Shaping a minibinder against a Pseudomonas FxLYD domain protein

The surface this binder covers is made mostly of beta strands, and it belongs to an FxLYD domain-containing protein from Pseudomonas. It is rich in threonine, serine, valine and glycine, so small nonpolar patches lie side by side with hydroxyl groups. The binder is a 73-residue miniprotein with three helices.

Target sequence: MRKIVALAAMLLSSVVMADDRLSITDLRVVNVDGNSTVQGYARNETDASFGTTTIVFKVYDGAGNMVGNAVASGVGLGPGESWKFSAVSGQDFKTAKVTSVQIF

Starting binder: DEDFPFSDNDEFFRAILRRSKNPRLRRLLRRFLREFRRYVRYVLRYDENSPEVRRMRRRLRRLYRAFRRELQQ

Folding the sequences together gives this model.
């Protein structure tokens, strides 16, 4: 379950592969209307449509404490399409780490 | 107001609902989307690896498969 990231991962920090079917790029934490928000792009790497896509993040404050989850969800992601996602939490946070990708 | 999926890319399912007169297909899709929203709210607050979330994912998978079978008839 905690299978993460290739060992000799290069410094291409803009790509996260938490699930072979979905690649995540340009992952960053921004402030949107006073709320900490996780943004990035998720690309369907398969030749089939996804009915739904959910990305779950753990989010951390500036001291590195885990303070909650953030979730991005979307529907209808076609083959090779990219989705500019936005994931919110109820918490202020500084960093985020992908913990799961669920596709139906 | 209809409460469809969260993404601006949700037009796929909305288009199916607008075009289809099949009552079973519409019920399956609406039920799937309602359960999907419940799932998203749940994993925002709770451990996504819990037994409850695993059961939710199984239910969603069953509903989606039933919807897909109905769509293909």
């Amino acid at each position: 379950m905690r299978k993460i990231v290739a060992l000799a991962a290069m410094l291409l920090s803009s790509v996260v592969m938490a699930d072979d079917r979905l690649s995540i790029t340009d992952l960053r934490v921004v402030n949107v209307d006073g709320n900490s928000t996780v943004q990035g792009y998720a690309r369907n790497e398969t030749d089939a449509s996804f009915g739904t896509t959910t990305i779950v993040f753990k989010v951390y404050d500036g001291a590195g404490n885990m303070v909650g989850n953030a979730v991005a969800s979307g529907v209808g992601l076609g083959p090779g399409e990219s989705w500019k996602f936005s994931a919110v939490s109820g918490q202020d946070f500084k960093t985020a780490k992908v913990t799961s990708v669920q596709i139906f | 107001d209809e409460d469809f999926p969260f993404s601006d890319n949700d037009e796929f399912f909305r288009a199916i609902l607008r075009r289809s007169k099949n009552p079973r297909l519409r019920r399956l899709l609406r039920r799937f989307l309602r359960e999907f929203r419940r799932y998203v709210r749940y994993v925002l607050r709770y451990d996504e690896n819990s037994p409850e979330v695993r059961r939710m994912r199984r239910r969603l998978r069953r509903l989606y498969r039933a919807f897909r079978r109905e769509l293909q008839q």

At the start, the binder's first helix lies against the target's Gly51, Val75 and Gly76. Its second helix crosses target residues Thr52, Thr54, Val71 and Ser73, and its third covers Gln102 and Phe104 at the end of the target chain. Each step makes one or two substitutions in the best design so far and is compared with that design. All structures and binding effects here are model predictions, and experiments might show something different.

Step 1 makes F6L and N9Y, and the variant is predicted to lose affinity. Phe6 and Asn9 sit in the binder's opening loop, where the first grazes the target's Ser73 and the second its Val75, Gly76 and Trp83. The variant cannot be placed reliably on the target. Such faint original contacts do little to explain the loss, and neither substitution is kept.

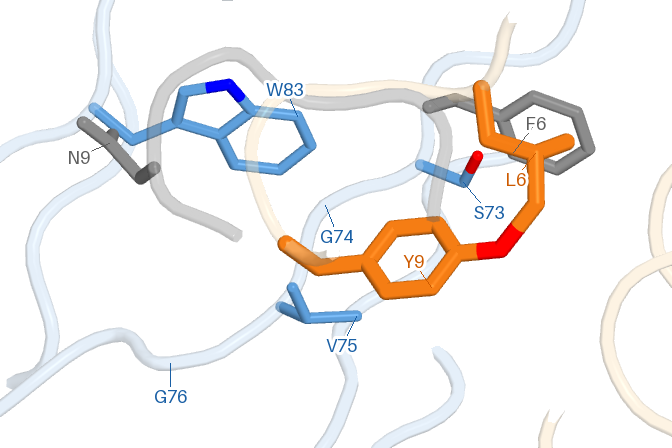
F6L and N9Y laid onto the earlier pose near target Ser73, Val75 and Trp83, with old side chains gray, new ones orange and target residues blue. In every panel, a dashed line is a polar contact in that particular model; the text goes by what most predictions agree on, which may be fewer bonds.

Following F6M and F36V in step 2, predicted affinity is maintained. The binder's Met6 only brushes target Ser73 and Val75. In the second helix, Phe36 rests on target Thr52, Ser73 and Val75, while the smaller valine reaches only Thr52. A nonpolar contact with that threonine may be enough in this setting. With nothing gained, the starting design stays.

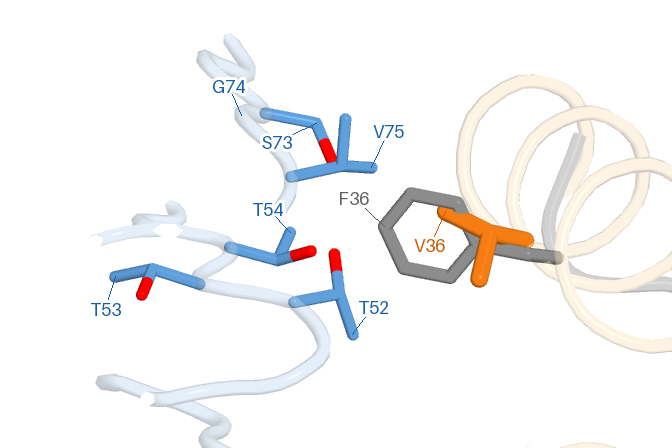
F36V beside target Thr52, Ser73 and Val75.

With L60K introduced in step 3, modelled affinity falls. Leu60, in the binder's third helix, lies against the ring of target Phe104, and the lysine variant has no dependable binding arrangement. A charged side chain is probably a poor replacement for a leucine that shields an aromatic ring from water. Leu60 stays.

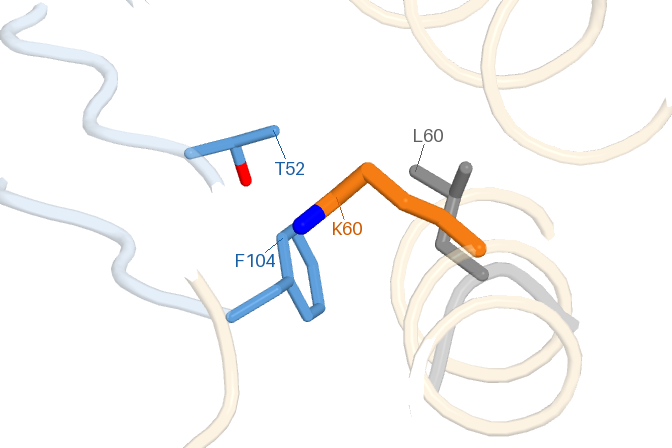
L60K laid onto the earlier pose, with target Thr52 and Phe104.

In step 4, the V40L change is predicted to help binding. Val40, in the binder's second helix, touches target Ser73, whereas leucine reaches both Ser73 and Thr54. Its extra carbon plausibly fills space above these short side chains. Other contacts shift too: the binder's Phe13 picks up target Thr52 and its Val43 picks up target Val56, while its Phe36 leaves target Ser73. Leu40 is carried forward.

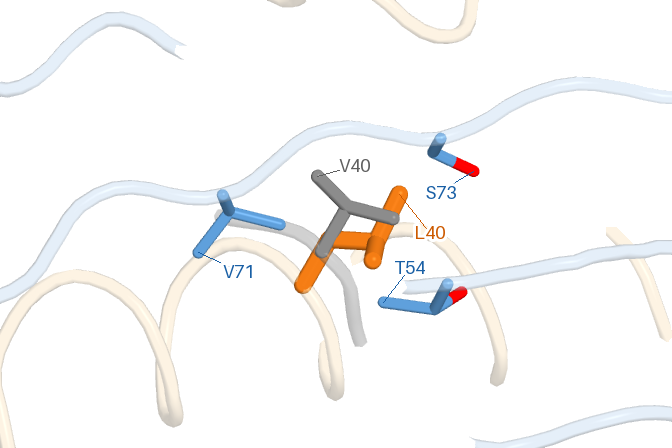
V40L beside target Thr54, Val71 and Ser73.

The F36S variant of step 5 loses a great deal of predicted affinity. The binder's Phe36 now spans target Thr52 and Phe104, and with serine there the complex becomes uncertain. Valine was tolerated in the earlier design, so the likely trouble is a side chain that is polar as well as small. The substitution is dropped.

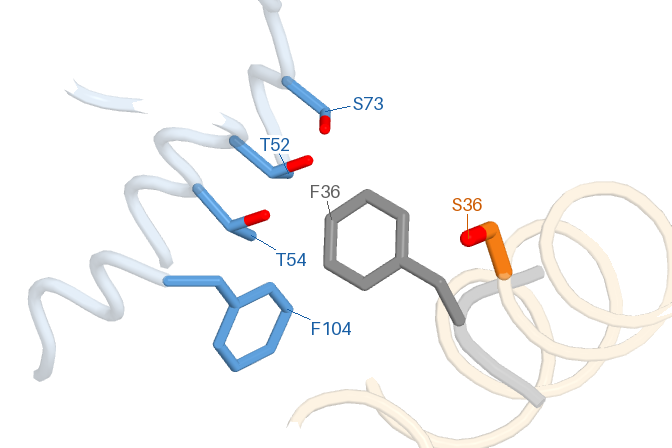
F36S among target Thr52, Thr54, Ser73 and Phe104.

Following L40D and V43L in step 6, computed affinity decreases. The binder's Asp40 forms a hydrogen bond to target Ser73 but gives up leucine's packing against Thr54 and Ser73. Further along the helix, Leu43 does what valine did, touching target Val56 and Val71 and keeping a backbone hydrogen bond to Asn69. The cost of partly burying a charge makes aspartate the likelier cause, though the pair is not separated. Both are discarded.

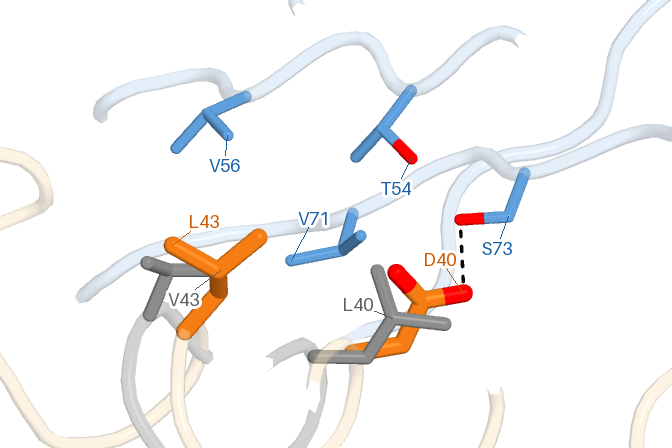
L40D and V43L with target Thr54, Val56, Val71 and Ser73.

With F32L introduced in step 7, predicted affinity falls sharply. Phe32, in the binder's second helix, contacts target Thr52 and Phe104, and the leucine variant finds no convincing fit. Leucine is also hydrophobic, which suggests that this position needs the reach or flat face of the ring. Phe32 remains.

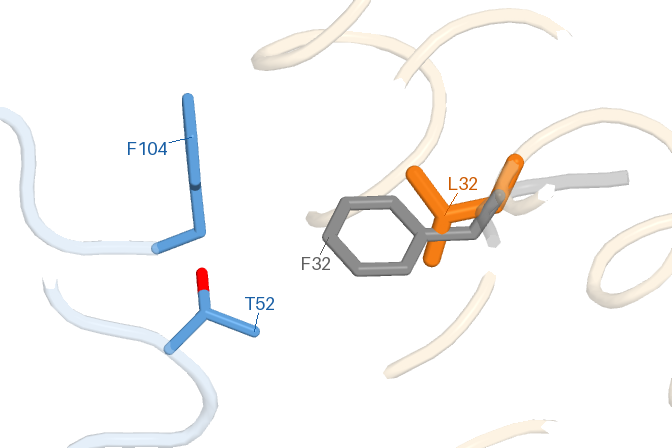
F32L beside target Thr52 and Phe104.

In step 8, the F36N change badly hurts modelled binding. Asparagine replaces the binder ring that covers target Thr52 and Phe104, and the variant's position on the target is left unresolved. It is larger than serine yet also fares poorly, which supports the idea that this spot needs nonpolar surface. Asparagine is not kept.

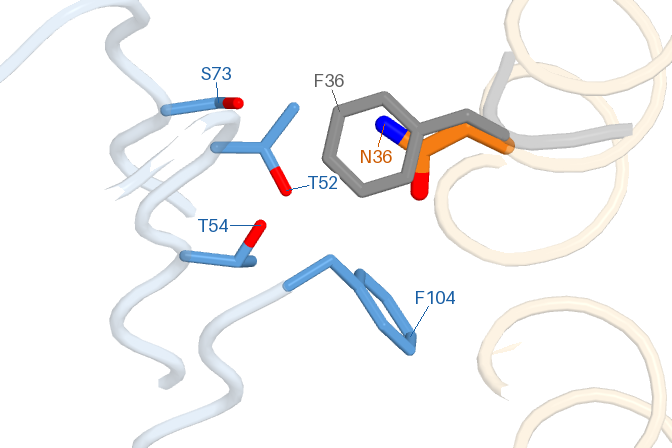
F36N laid onto the earlier pose, with target Thr52, Thr54, Ser73 and Phe104.

Step 9 makes Y39T, and the variant is predicted to lose much of its affinity. Tyr39, in the binder's second helix, only skims target Thr54 and Gln102, so its contacts do not account for a loss this large. The variant gives no trustworthy complex to inspect. Threonine is shorter and branches close to the backbone, which may unsettle the helix. Tyr39 stays.

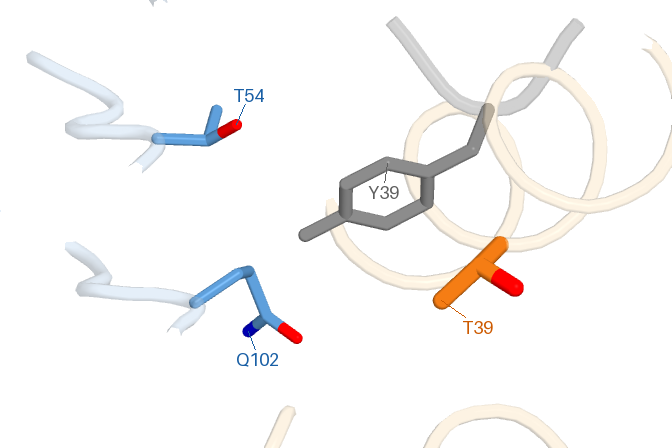
Y39T beside target Thr54 and Gln102.

Following F12Y in step 10, predicted affinity increases. Phe12, in the binder's first helix, lies on target Gly76, and tyrosine keeps that contact while adding Val75, which the binder's Asn9 now leaves. Glycine exposes backbone that a flat ring can rest on. No hydrogen bond appears for the new hydroxyl, so the gain may come from a better seated ring. Tyr12 is carried forward.

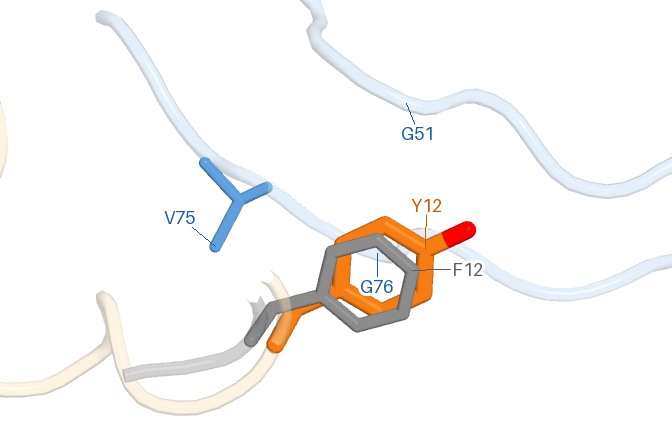
F12Y near target Gly51, Val75 and Gly76.

With F32N and R61L introduced in step 11, computed affinity falls steeply. The binder loses the Phe32 ring that meets target Thr52 and Phe104, along with a third-helix arginine that only brushes Phe104, and no clear binding arrangement emerges. Given the F32L result, losing the ring could be explanation enough, but the effect of Leu61 alone is unknown. Neither is kept.

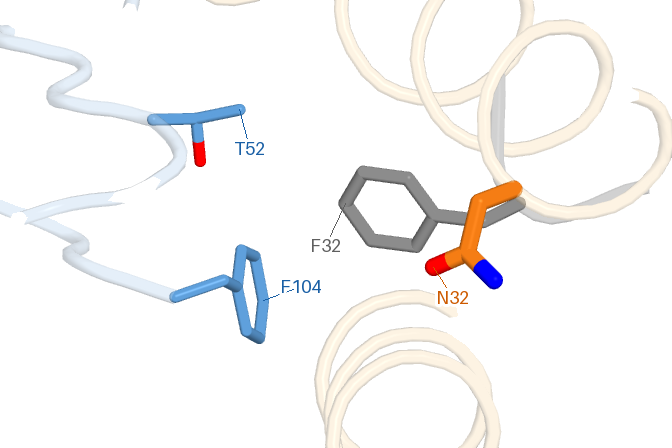
F32N laid onto the earlier pose, with target Thr52 and Phe104.

In step 12, R61K and Y64K together are predicted to hurt binding severely. Tyr64, in the binder's third helix, rests against target Phe104. Both new lysines touch that residue, and Lys64 even forms a hydrogen bond to its backbone. Elsewhere, the binder's Phe13 loses target Gly51 and its Glu48 loses a hydrogen bond to target Thr99. Flexible, charged chains probably cover Phe104 less well than a ring does, even when they reach it. The pair is dropped.

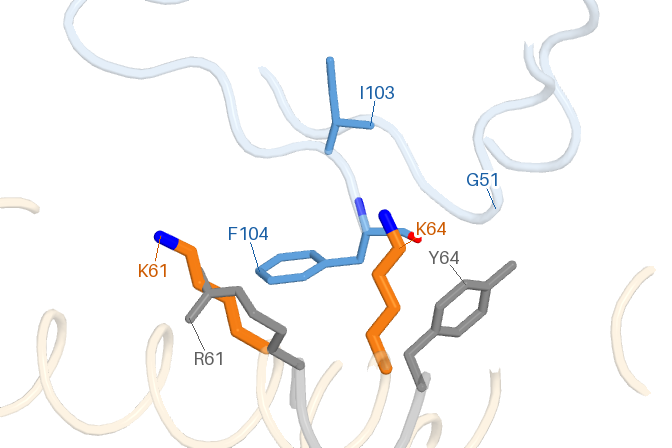
R61K and Y64K with target Gly51, Ile103 and Phe104.

Step 13 combines R26E and F36Y, and the variant gains predicted affinity. Both lie in the binder's second helix, where position 26 makes no lasting target contact before or after. Tyr36 keeps phenylalanine's contact with target Thr52, gives up Phe104, and adds hydrogen bonds to Thr54 and Ser73. The binder's Tyr39 also settles onto target Thr54. Unlike serine or asparagine, tyrosine offers a polar group while preserving a broad nonpolar face. That is a plausible source of the gain, although the charge reversal at position 26 may contribute. Both are carried forward.

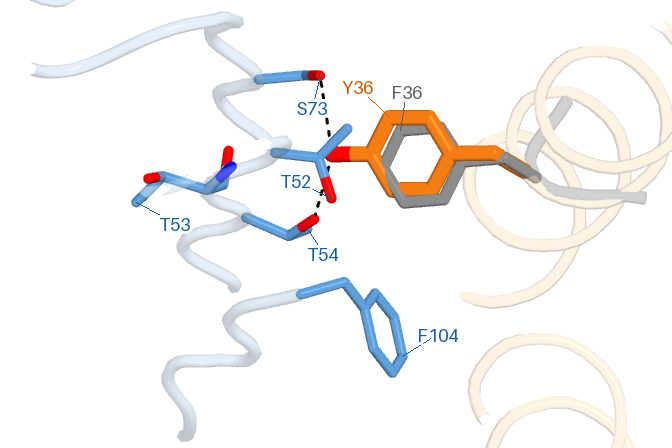
F36Y among target Thr52, Thr54, Ser73 and Phe104.

Following E48V and R57V in step 14, modelled affinity increases. Glu48, in the loop between the binder's second and third helices, touches target Val56 and Thr99 and forms hydrogen bonds to Thr99 and Ser100. Val48 gives up those bonds and sits against target Val56 and Ser100. In the third helix, Arg57 contacts target Gln102, while Val57 meets both Gln102 and Phe104. Compact nonpolar side chains may suit these patches because they shed water more easily than charged ones. Their separate effects are unknown, and both are kept.

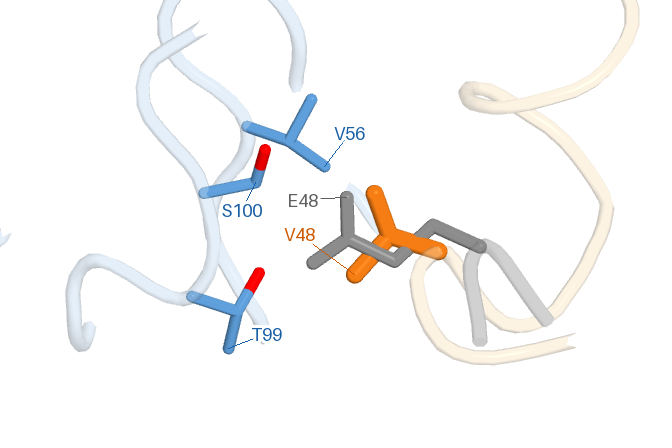
E48V beside target Val56, Thr99 and Ser100.

With L44A introduced in step 15, predicted affinity holds steady. Leu44, near the end of the binder's second helix, leans on target Val71, while alanine only grazes Val71 and Asn69. The binder's Tyr12 also loses touch with target Ser49. These contacts appear to contribute little, but removing them brings no benefit, so Leu44 stays.

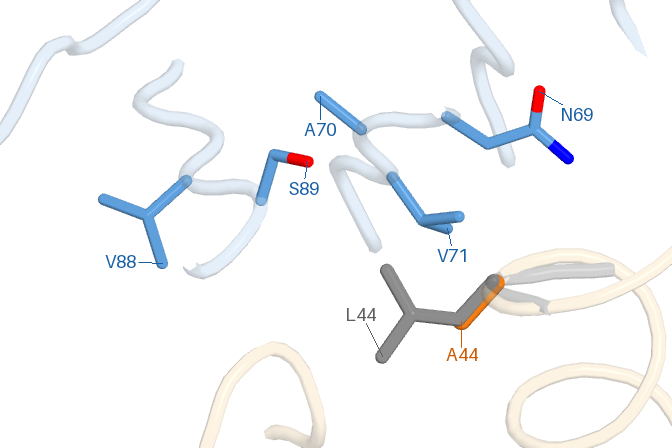
L44A near target Asn69, Ala70 and Val71.

In step 16, the P5E change is neutral for predicted binding. Pro5, in the binder's opening loop, scarcely reaches target Ser73, and glutamate makes no consistent contact. The position probably lies too far toward the edge to matter much. Pro5 remains.

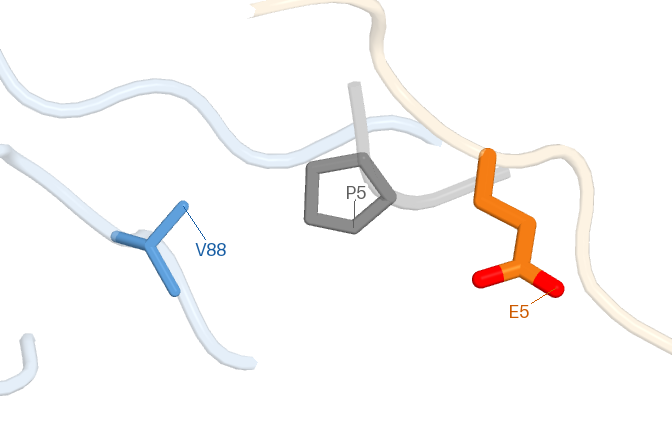
P5E with target Val88.

The D10N variant of step 17 keeps its predicted affinity. In the binder's opening loop, aspartate and asparagine alike make only glancing contact with target Val75, suggesting that the negative charge does little for the interface. Asp10 is retained.

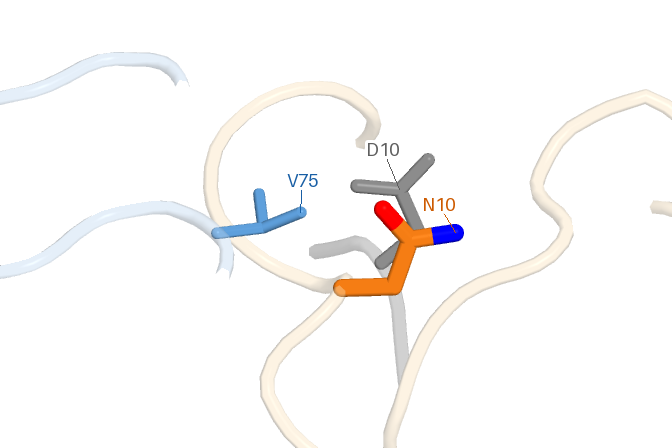
D10N beside target Val75.

The best design overall comes from step 14 and carries F12Y, R26E, F36Y, V40L, E48V and R57V. It is predicted to bind far better than the starting design, and its interface is modelled with confidence.

Final binder: DEDFPFSDNDEYFRAILRRSKNPRLERLLRRFLREYRRYLRYVLRYDVNSPEVRRMVRRLRRLYRAFRRELQQ

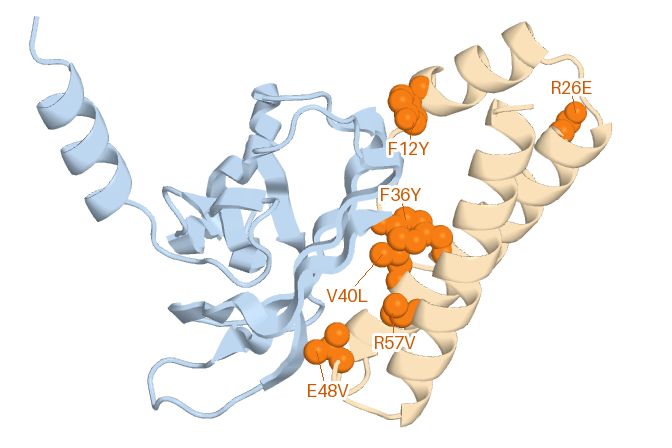
The whole final complex, with the target pale blue, the binder pale orange and side chains that differ from the start shown as orange spheres.

The predictions favor a binder that covers the target's Thr52 and Phe104 with aromatic and nonpolar side chains. On the binder, that means a ring at position 32, where even leucine falls short, supported by Leu60 and probably Tyr64. Binder position 36 seems to need nonpolar surface. Valine is tolerated in one paired change, but the best design has a tyrosine that also forms hydrogen bonds to target Thr54 and Ser73.

Around that core, the favored binder has Tyr12 over target Val75 and Gly76, Tyr39 beside target Thr54 and Gln102, and Leu40 over target Thr54 and Ser73. Valines at binder positions 48 and 57 are favored as a pair, while the binder's Val43 and Tyr46 keep their backbone hydrogen bonds to target Asn69. Binder positions 5, 10 and 44 tolerate the substitutions tried. The predictions argue against small polar residues at binder positions 32, 36 and 39, against a charge at 60, and probably against charges at 40 and 64, even where trading away a hydrophobic side chain buys a new hydrogen bond.